# Changing an antibody Fv against a Bacillota RNA-binding protein

The target, an RNA-binding protein from Bacillota: MSEKIKLETEFITLGQLLKDEGVIATGGQAKWFLRENSVLVNGSPEDRRGKKLHLGDVVVVGDQTFEIE

The starting Fv, numbered sequentially along each chain: VH: QVQLVQSGAEVKKPGSSVKVSCKASGGTFNTMIISWVRQAPGQGLEYLGYINTGRGAANYNEKFKGRVTITADKSTSTAYMELSSLRSEDTAVYYCARSDLDDEDSDTAFDVWGQGTMVTVSS VL: DVVMTQSPLSLPVTLGQPASISCRSSQSLLFEDGDNYLNWFQQRPGQSPRRLIYKASNRDSGVPDRFSGSGSGTDFTLKISRVEAEDVGVYYCMQYLYLPRTFGQGTKLEIK

Predicted structure:
Amino acid sequence: MSEKIKLETEFITLGQLLKDEGVIATGGQAKWFLRENSVLVNGSPEDRRGKKLHLGDVVVVGDQTFEIE
Amino acid sequence: QVQLVQSGAEVKKPGSSVKVSCKASGGTFNTMIISWVRQAPGQGLEYLGYINTGRGAANYNEKFKGRVTITADKSTSTAYMELSSLRSEDTAVYYCARSDLDDEDSDTAFDVWGQGTMVTVSS
Amino acid sequence: DVVMTQSPLSLPVTLGQPASISCRSSQSLLFEDGDNYLNWFQQRPGQSPRRLIYKASNRDSGVPDRFSGSGSGTDFTLKISRVEAEDVGVYYCMQYLYLPRTFGQGTKLEIK
């Protein structure tokens, strides 16, 4: 299921995306979640909760796809 | 080392369109964000929007949405800004500026500016 | 939109004396990474803007050490310890945490 995420800021972090979209309950869970689960940013594995996501980036988490716009 | 070179000055009639180019050299175009800013005579700086050149995705200041289109051509390392339905108040110098997404530890936001392109809208 | 308010708008300064420019943001520019997303630019007469300071306090390469930036959150300051003739121009702050990116009104620095 693809979801479009509108930027209100210059960027959002991967951890913030995961929290805002309900993948994790708190930002503190992001580091552990990324170590235990496959997350792709623009087709490449990403394990940093502080990874900045910019306009046009694509994030895949399990069967969910997030497109940054 | 990075340079942004813009197209030359334009004189336009109200209701027409203008397309300003911004060619990048030195650096990796596909990791750049190219932003557009204008300055009316004697006035301050006003943000128009930007493009993520690698993704082809653009974001616009809502004030100009519907009139501004920002694009990029990777093969020529050139970004474009087109403003339509020109009015006399669109008379300004138009600048491009870049950020480099590859340099996450060192902020490059607006660290290099083009020379500016004067657009005059005369009735 | 985030409003950036500069003061003063006109700054006549005696050559060799210090100058100070204030910039206030309607929203905090301090992000959770500990950085403030505020840049300072100088625009000399007839020229494109030039970045002086990034992330509130970091001086760009080639910028004289008489320029310094400080502040956090909503209140920021650009200081010139000893104004030189080449410093004449307009100085802008810009926030780049929120979209759209917004600039202060500018501060015109002149030698009196």
């Amino acid at each position: 299921m693809s979801e479009k995420i509108k930027l209100e800021t210059e960027f959002i972090t991967l951890g913030q995306l995961l929290k805002d979209e309900g993948v994790i309950a708190t930002g503190g869970q992001a580091k552990w979640f990324l170590r235990e689960n496959s997350v792709l940013v623009n087709g490449s594995p990403e394990d940093r909760r502080g990874k900045k996501l910019h306009l046009g980036d694509v994030v895949v988490v399990g069967d969910q796809t997030f497109e940054i716009e | 080392q990075v340079q942004l070179v813009q197209s030359g000055a334009e004189v336009k009639k109200p209701g027409s369109s203008v397309k300003v180019s911004c060619k990048a050299s030195g650096g990796t175009f596909n990791t750049m964000i190219i932003s557009w800013v204008r300055q009316a005579p004697g006035q301050g700086l006003e943000y128009l929007g930007y493009i993520n050149t690698g993704r082809g995705a653009a974001n616009y200041n809502e004030k100009f949405k519907g009139r501004v289109t920002i694009t990029a051509d990777k093969s020529t390392s050139t970004a474009y800004m087109e403003l339509s339905s020109l009015r006399s108040e669109d008379t300004a110098v138009y600048y491009c500026a870049r950020s480099d997404l590859d340099d996450e530890d060192s902020d490059t936001a607006f660290d290099v500016w083009g020379q500016g392109t004067m657009v005059t809208v005369s009735s | 939109d985030v409003v950036m308010t500069q003061s003063p708008l006109s700054l006549p300064v005696t050559l060799g004396q210090p100058a100070s420019i204030s910039c206030r943001s309607s929203q905090s520019l301090l992000f959770e990474d500990g950085d403030n997303y505020l840049n300072w630019f100088q625009q000399r007469p007839g020229q494109s803007p030039r970045r002086l300071i990034y992330k509130a306090s970091n001086r760009d390469s080639g910028v004289p050490d008489r320029f310094s930036g400080s502040g956090s959150g909503t209140d920021f300051t650009l200081k010139i310890s000893r104004v030189e003739a080449e410093d004449v121009g307009v100085y802008y702050c810009m926030q780049y945490l929120y979209l759209p990116r917004t600039f202060g009104q500018g501060t015109k620095l002149e030698i009196k």

All structures and binding outcomes here were predicted by a model, not measured.

## Round 1: heavy D107Y + light L99R

With heavy D107Y + light L99R, the binder was predicted to outperform the starting design, and it became the template for further changes. Light R99 kept leucine's contacts along target L7 to E10 and added hydrogen bonds to the backbone of target L7, T9 and E69. Heavy 107 made no stable contact either way, so arginine was the likelier, though unproven, contributor.

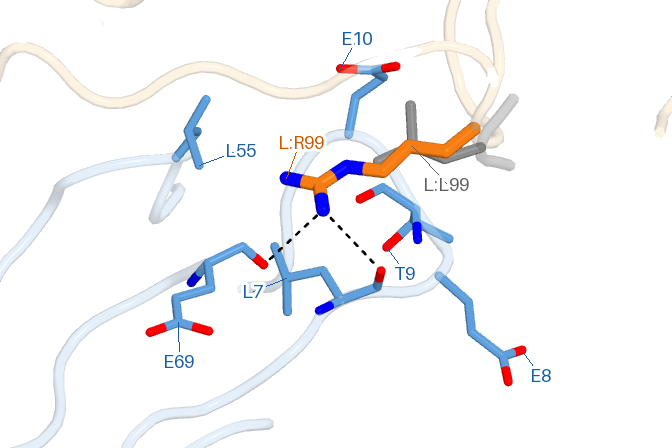
Light L99R beside target L7 to E10 and E69, with the old side chain gray, the new orange and target residues blue. Throughout, dashed lines are the polar contacts of just the one model drawn; the text follows the consensus of the predictions, so the two can differ.

## Round 2: heavy E104H + light R99N

This pair appeared to impair predicted binding severely. Heavy E104 had formed a salt bridge with target R48, and light R99 had hydrogen-bonded to the target backbone. Either loss could have mattered, but the variant could not be placed reliably.

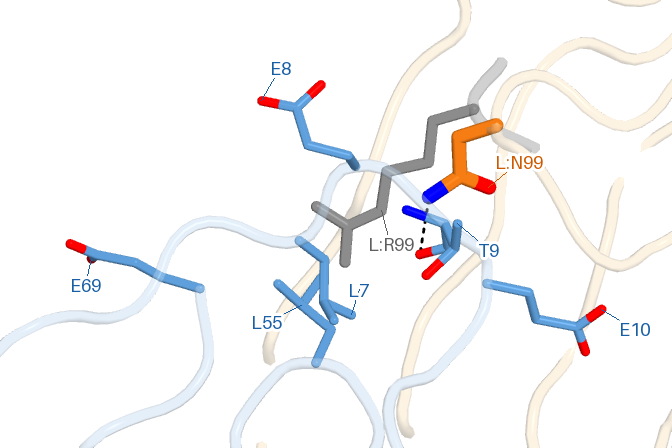
Light R99N beside target L7 to E10 and E69.

## Round 3: heavy Y50F + light R101H

Heavy Y50F + light R101H was a loss for predicted binding. Both original residues had engaged target E10, tyrosine by a hydrogen bond and arginine by a salt bridge. Phenylalanine lacks the hydroxyl and histidine is mostly uncharged, although the new contacts remained uncertain.

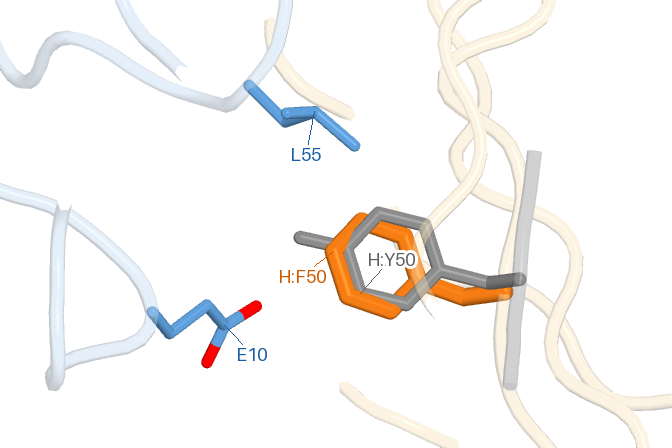
Heavy Y50F with target E10 and L55.

## Round 4: heavy E104D

Heavy E104D was probably indistinguishable from the template in modelled binding. The shorter acid kept the salt bridge to target R48, adding another to K51 and a backbone hydrogen bond to K52. These extra contacts brought no evident benefit, and the template stayed.

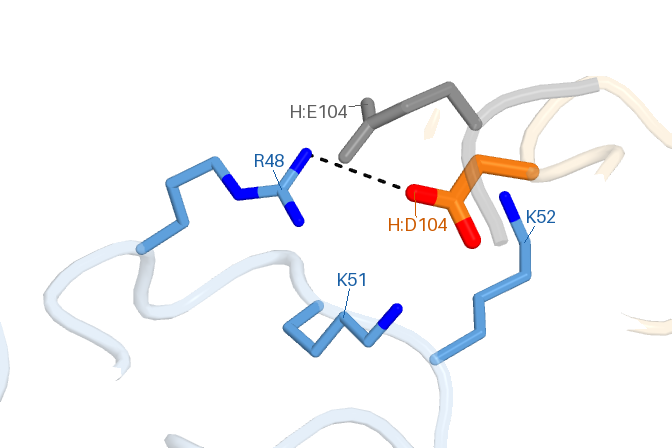
Heavy E104D with target R48, K51 and K52.

## Round 5: heavy R55N + light D33Q

Introduced together, these changes were a large setback for predicted binding. Heavy R55 had hydrogen-bonded to the backbone of target G56, while light D33 had paired with target K52. Neutral amides may have weakened either contact, but no dependable structure emerged.

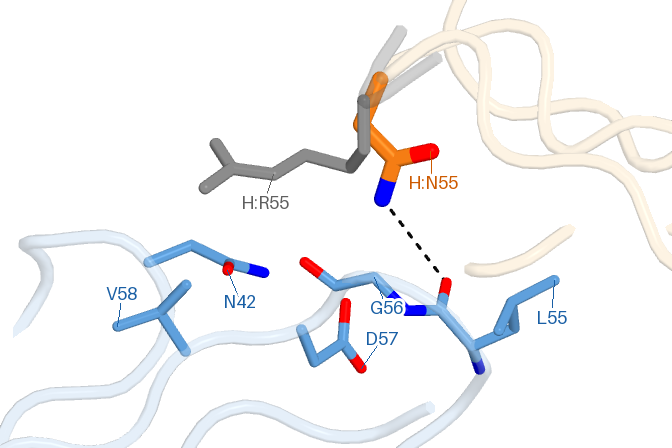
Heavy R55N near target N42, L55 and G56.

## Round 6: light Y98H

With light Y98H, predicted affinity stayed about where it was. Tyrosine had rested against target T9, whereas histidine only grazed E8 to E10, suggesting that this packing mattered little. The template was retained.

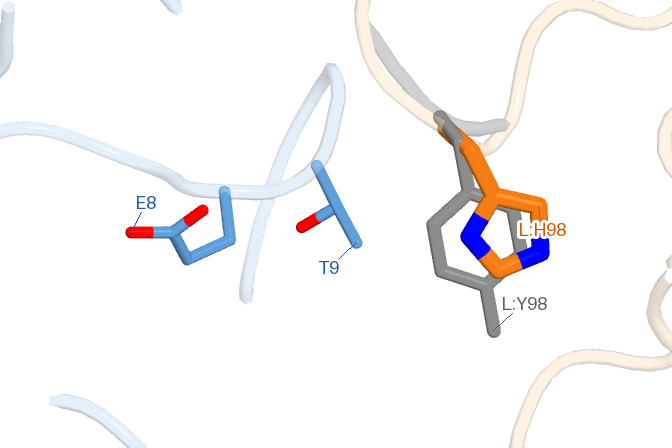
Light Y98H with target E8 and T9.

## Round 7: heavy E104D + light E32D + light Y96S + light R101S

This variant was predicted to underperform the template by a wide margin. Light E32 and Y96 had only brushed the target, while light R101 had formed a salt bridge with target E10, which serine cannot do. Without a trustworthy structure, no single change could be blamed.

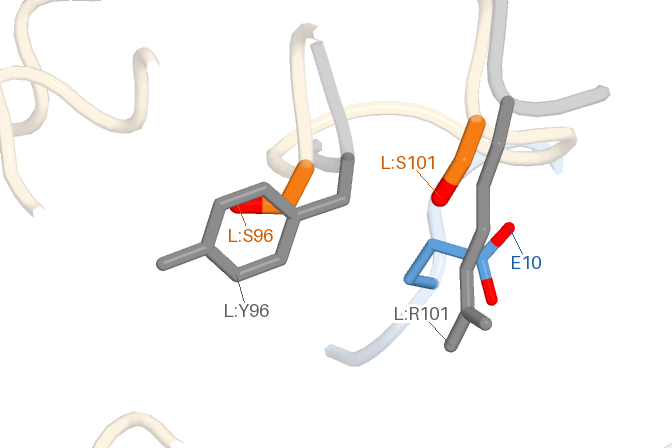
Light Y96S + light R101S near target E10, laid onto the template's pose.

## Round 8: light F31Y + light R99T

Light F31Y + light R99T appeared to weaken modelled binding greatly. Light F31 had lain against target F11, T13 and K52. An added hydroxyl might have fitted poorly there, or threonine might have lacked light R99's reach to the target backbone. The binder's placement was too uncertain to tell.

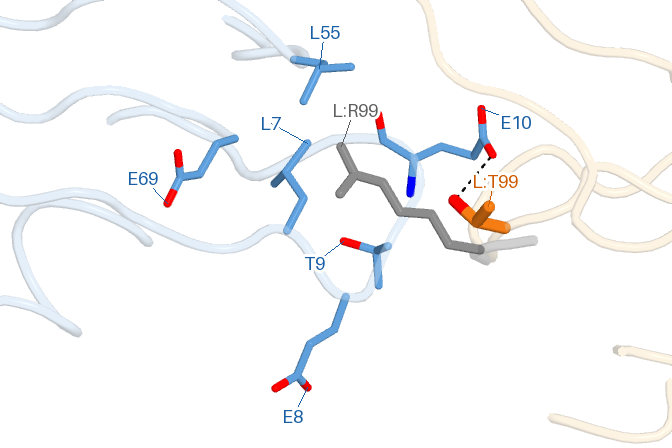
Light R99T beside target L7 to E10 and E69.

## Round 9: light F31I + light E32R

This pair counted as a loss for computed binding. Light I31 kept contact with target F11 but lost T13 and K52. Light R32 replaced a scarcely engaged acid with a positive charge near target K19, and light K55 now lay near target K52. Both reduced packing and repulsion were plausible causes.

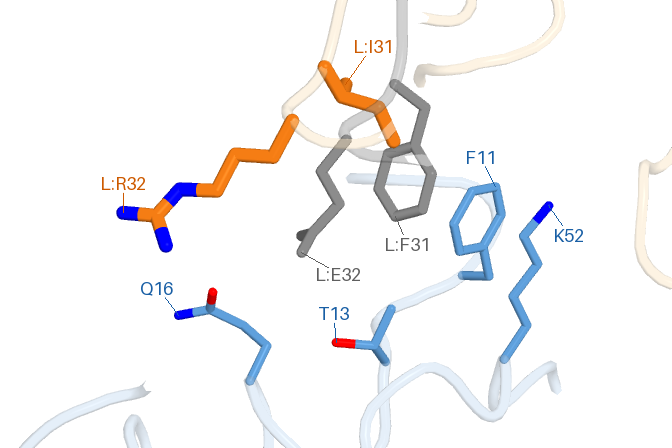
Light F31I + light E32R with target F11, T13, Q16 and K52.

## Round 10: heavy G56D + light E32P + light Y96S + light Y98H

This combination was predicted to bind more tightly than the template and replaced it. None of the new side chains did more than graze the target, so their contacts did not explain the gain. The effect may have been indirect: heavy Y107 now met target H54, light F31 met target I12, and light L97 met target T9.

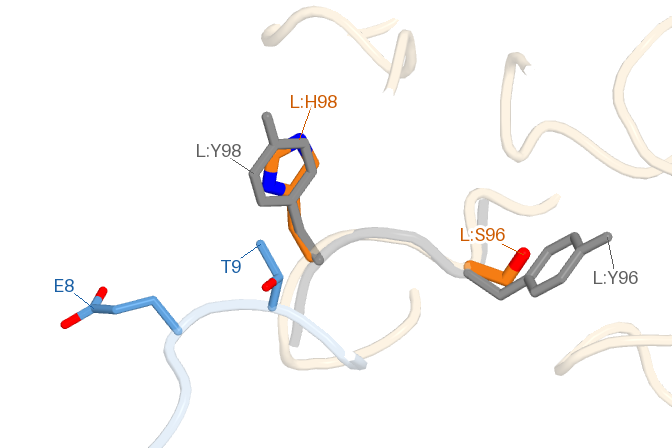
Light Y98H + light Y96S with target E8 and T9.

## Round 11: heavy E104D + heavy T108F

Added to the template, this pair improved predicted binding and was carried forward. Heavy T108 had hardly reached target F11, but phenylalanine settled against E10, F11 and H54. Heavy D104 turned a glancing contact with target K52 into a salt bridge. Its earlier neutrality pointed toward the ring, though the template had since changed.

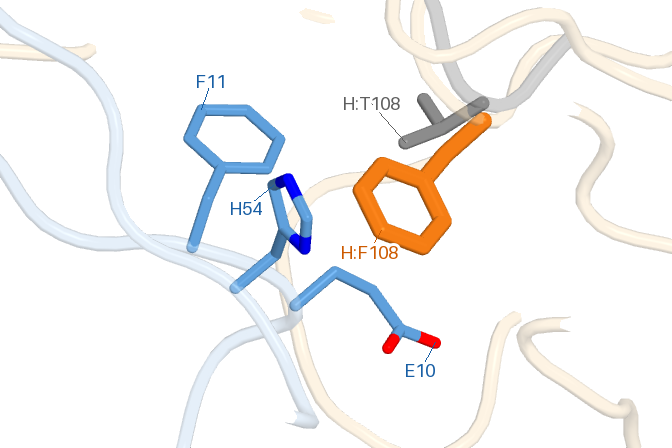
Heavy T108F with target E10, F11 and H54.

## Round 12: heavy F108Y + light F31P + light R99Y + light R101H

With these changes, predicted affinity fell sharply. They replaced both phenylalanines that had lain against target F11 and both arginines that by then formed salt bridges with target E10. No credible complex emerged, and the effects could not be separated.

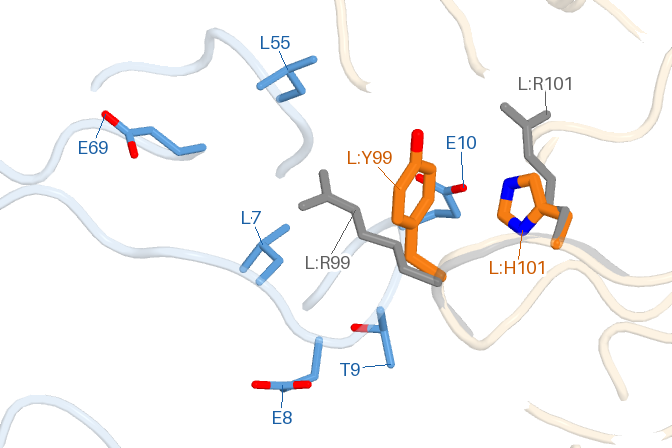
Light R99Y + light R101H near target L7 to E10, laid onto the template's pose.

## Round 13: heavy F108I

Assessed alone, heavy F108I left the binder far below the template in predicted binding. Isoleucine kept target F11 but lost E10 and H54. Heavy D104 also lost its salt bridge, and heavy Y107 its packing against target F11 and K52. The broad, flat ring seemingly both covered the target and supported its own loop.

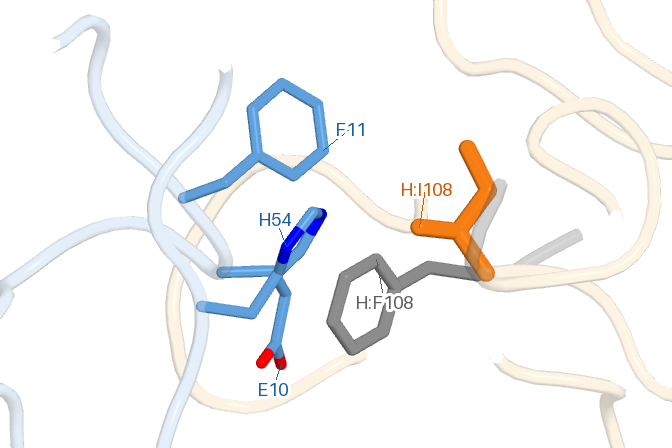
Heavy F108I with target E10, F11 and H54.

## Round 14: heavy R55N + heavy D104S + heavy Y107W + light Y37F

This set appeared to damage predicted binding badly. It removed the charge of heavy D104 and the hydroxyl of light Y37, both partners of target K52. It also enlarged heavy Y107 and shortened heavy R55. The modelled complex was too unreliable to show which mattered.

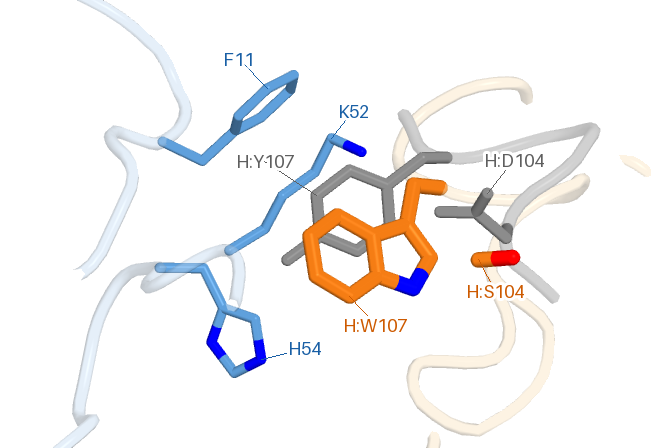
Heavy Y107W + heavy D104S with target F11, K52 and H54.

## Round 15: light R101S

Light R101S was a gain for predicted binding and entered the template. Serine gave up the salt bridge with target E10, while heavy Y107 gained a hydrogen bond to target H54. With light R99 and heavy F108 now engaging target E10, the bulky arginine may have become surplus. Round 7 had included the same change, but on another template and with other changes.

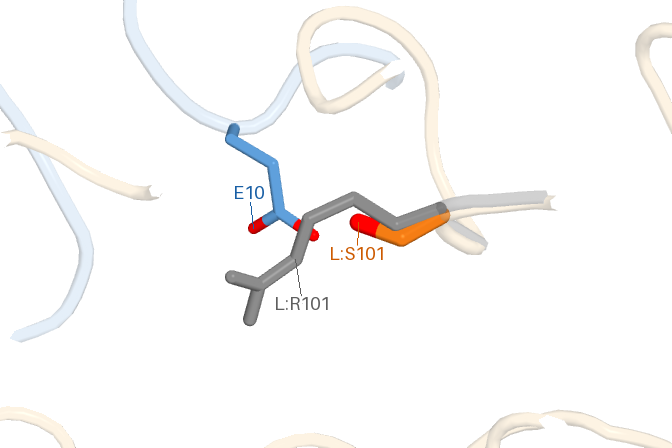
Light R101S beside target E10.

## Round 16: heavy Y107F

Heavy Y107F was predicted to bind far more loosely than the template. The ring still lay against target F11, K52 and H54, but the hydrogen bond to H54 disappeared with the hydroxyl, suggesting that this bond mattered greatly.

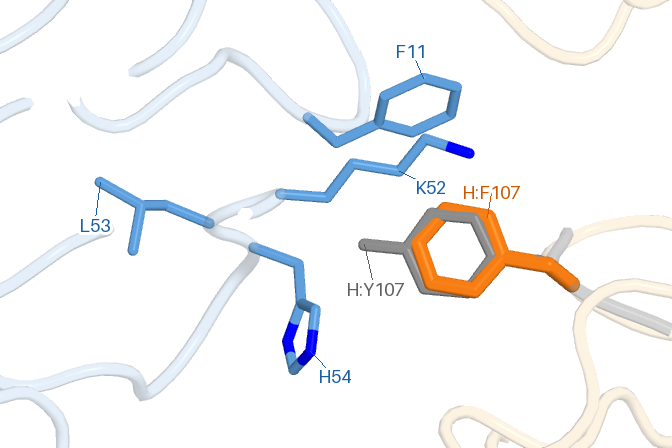
Heavy Y107F with target F11, K52, L53 and H54.

## The final design

The best design came from round 15 and was predicted to bind far better than the start. It carried heavy G56D + E104D + D107Y + T108F and light E32P + Y96S + Y98H + L99R + R101S.

Its sequence: VH: QVQLVQSGAEVKKPGSSVKVSCKASGGTFNTMIISWVRQAPGQGLEYLGYINTGRDAANYNEKFKGRVTITADKSTSTAYMELSSLRSEDTAVYYCARSDLDDDDSYFAFDVWGQGTMVTVSS VL: DVVMTQSPLSLPVTLGQPASISCRSSQSLLFPDGDNYLNWFQQRPGQSPRRLIYKASNRDSGVPDRFSGSGSGTDFTLKISRVEAEDVGVYYCMQSLHRPSTFGQGTKLEIK

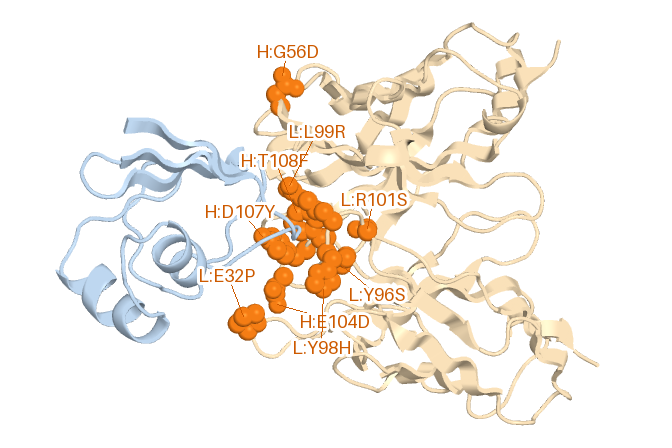
The final complex, with the target pale blue, the binder pale orange and the changed side chains as orange spheres.

## What this target wanted from a binder

The predictions favored aromatic rings around target F11 and H54. Single changes gave the clearest evidence: phenylalanine rather than isoleucine at heavy 108, and tyrosine with its hydroxyl at heavy 107. With those in place, small serine was preferred to arginine at light 101.

Combined changes gave less certain support for arginine at light 99 along target L7 to E10, phenylalanine at light 31 against target F11, and polar partners for target K52 in heavy D104, light D33 and light Y37. The same held for hydrogen bonds from heavy Y50 to target E10 and from heavy R55 to target G56.

The predictions disfavored variants that lost the ring at heavy 108 or light 31, replaced light R99, stripped target K52 of its partners, or put positive charge near target K19.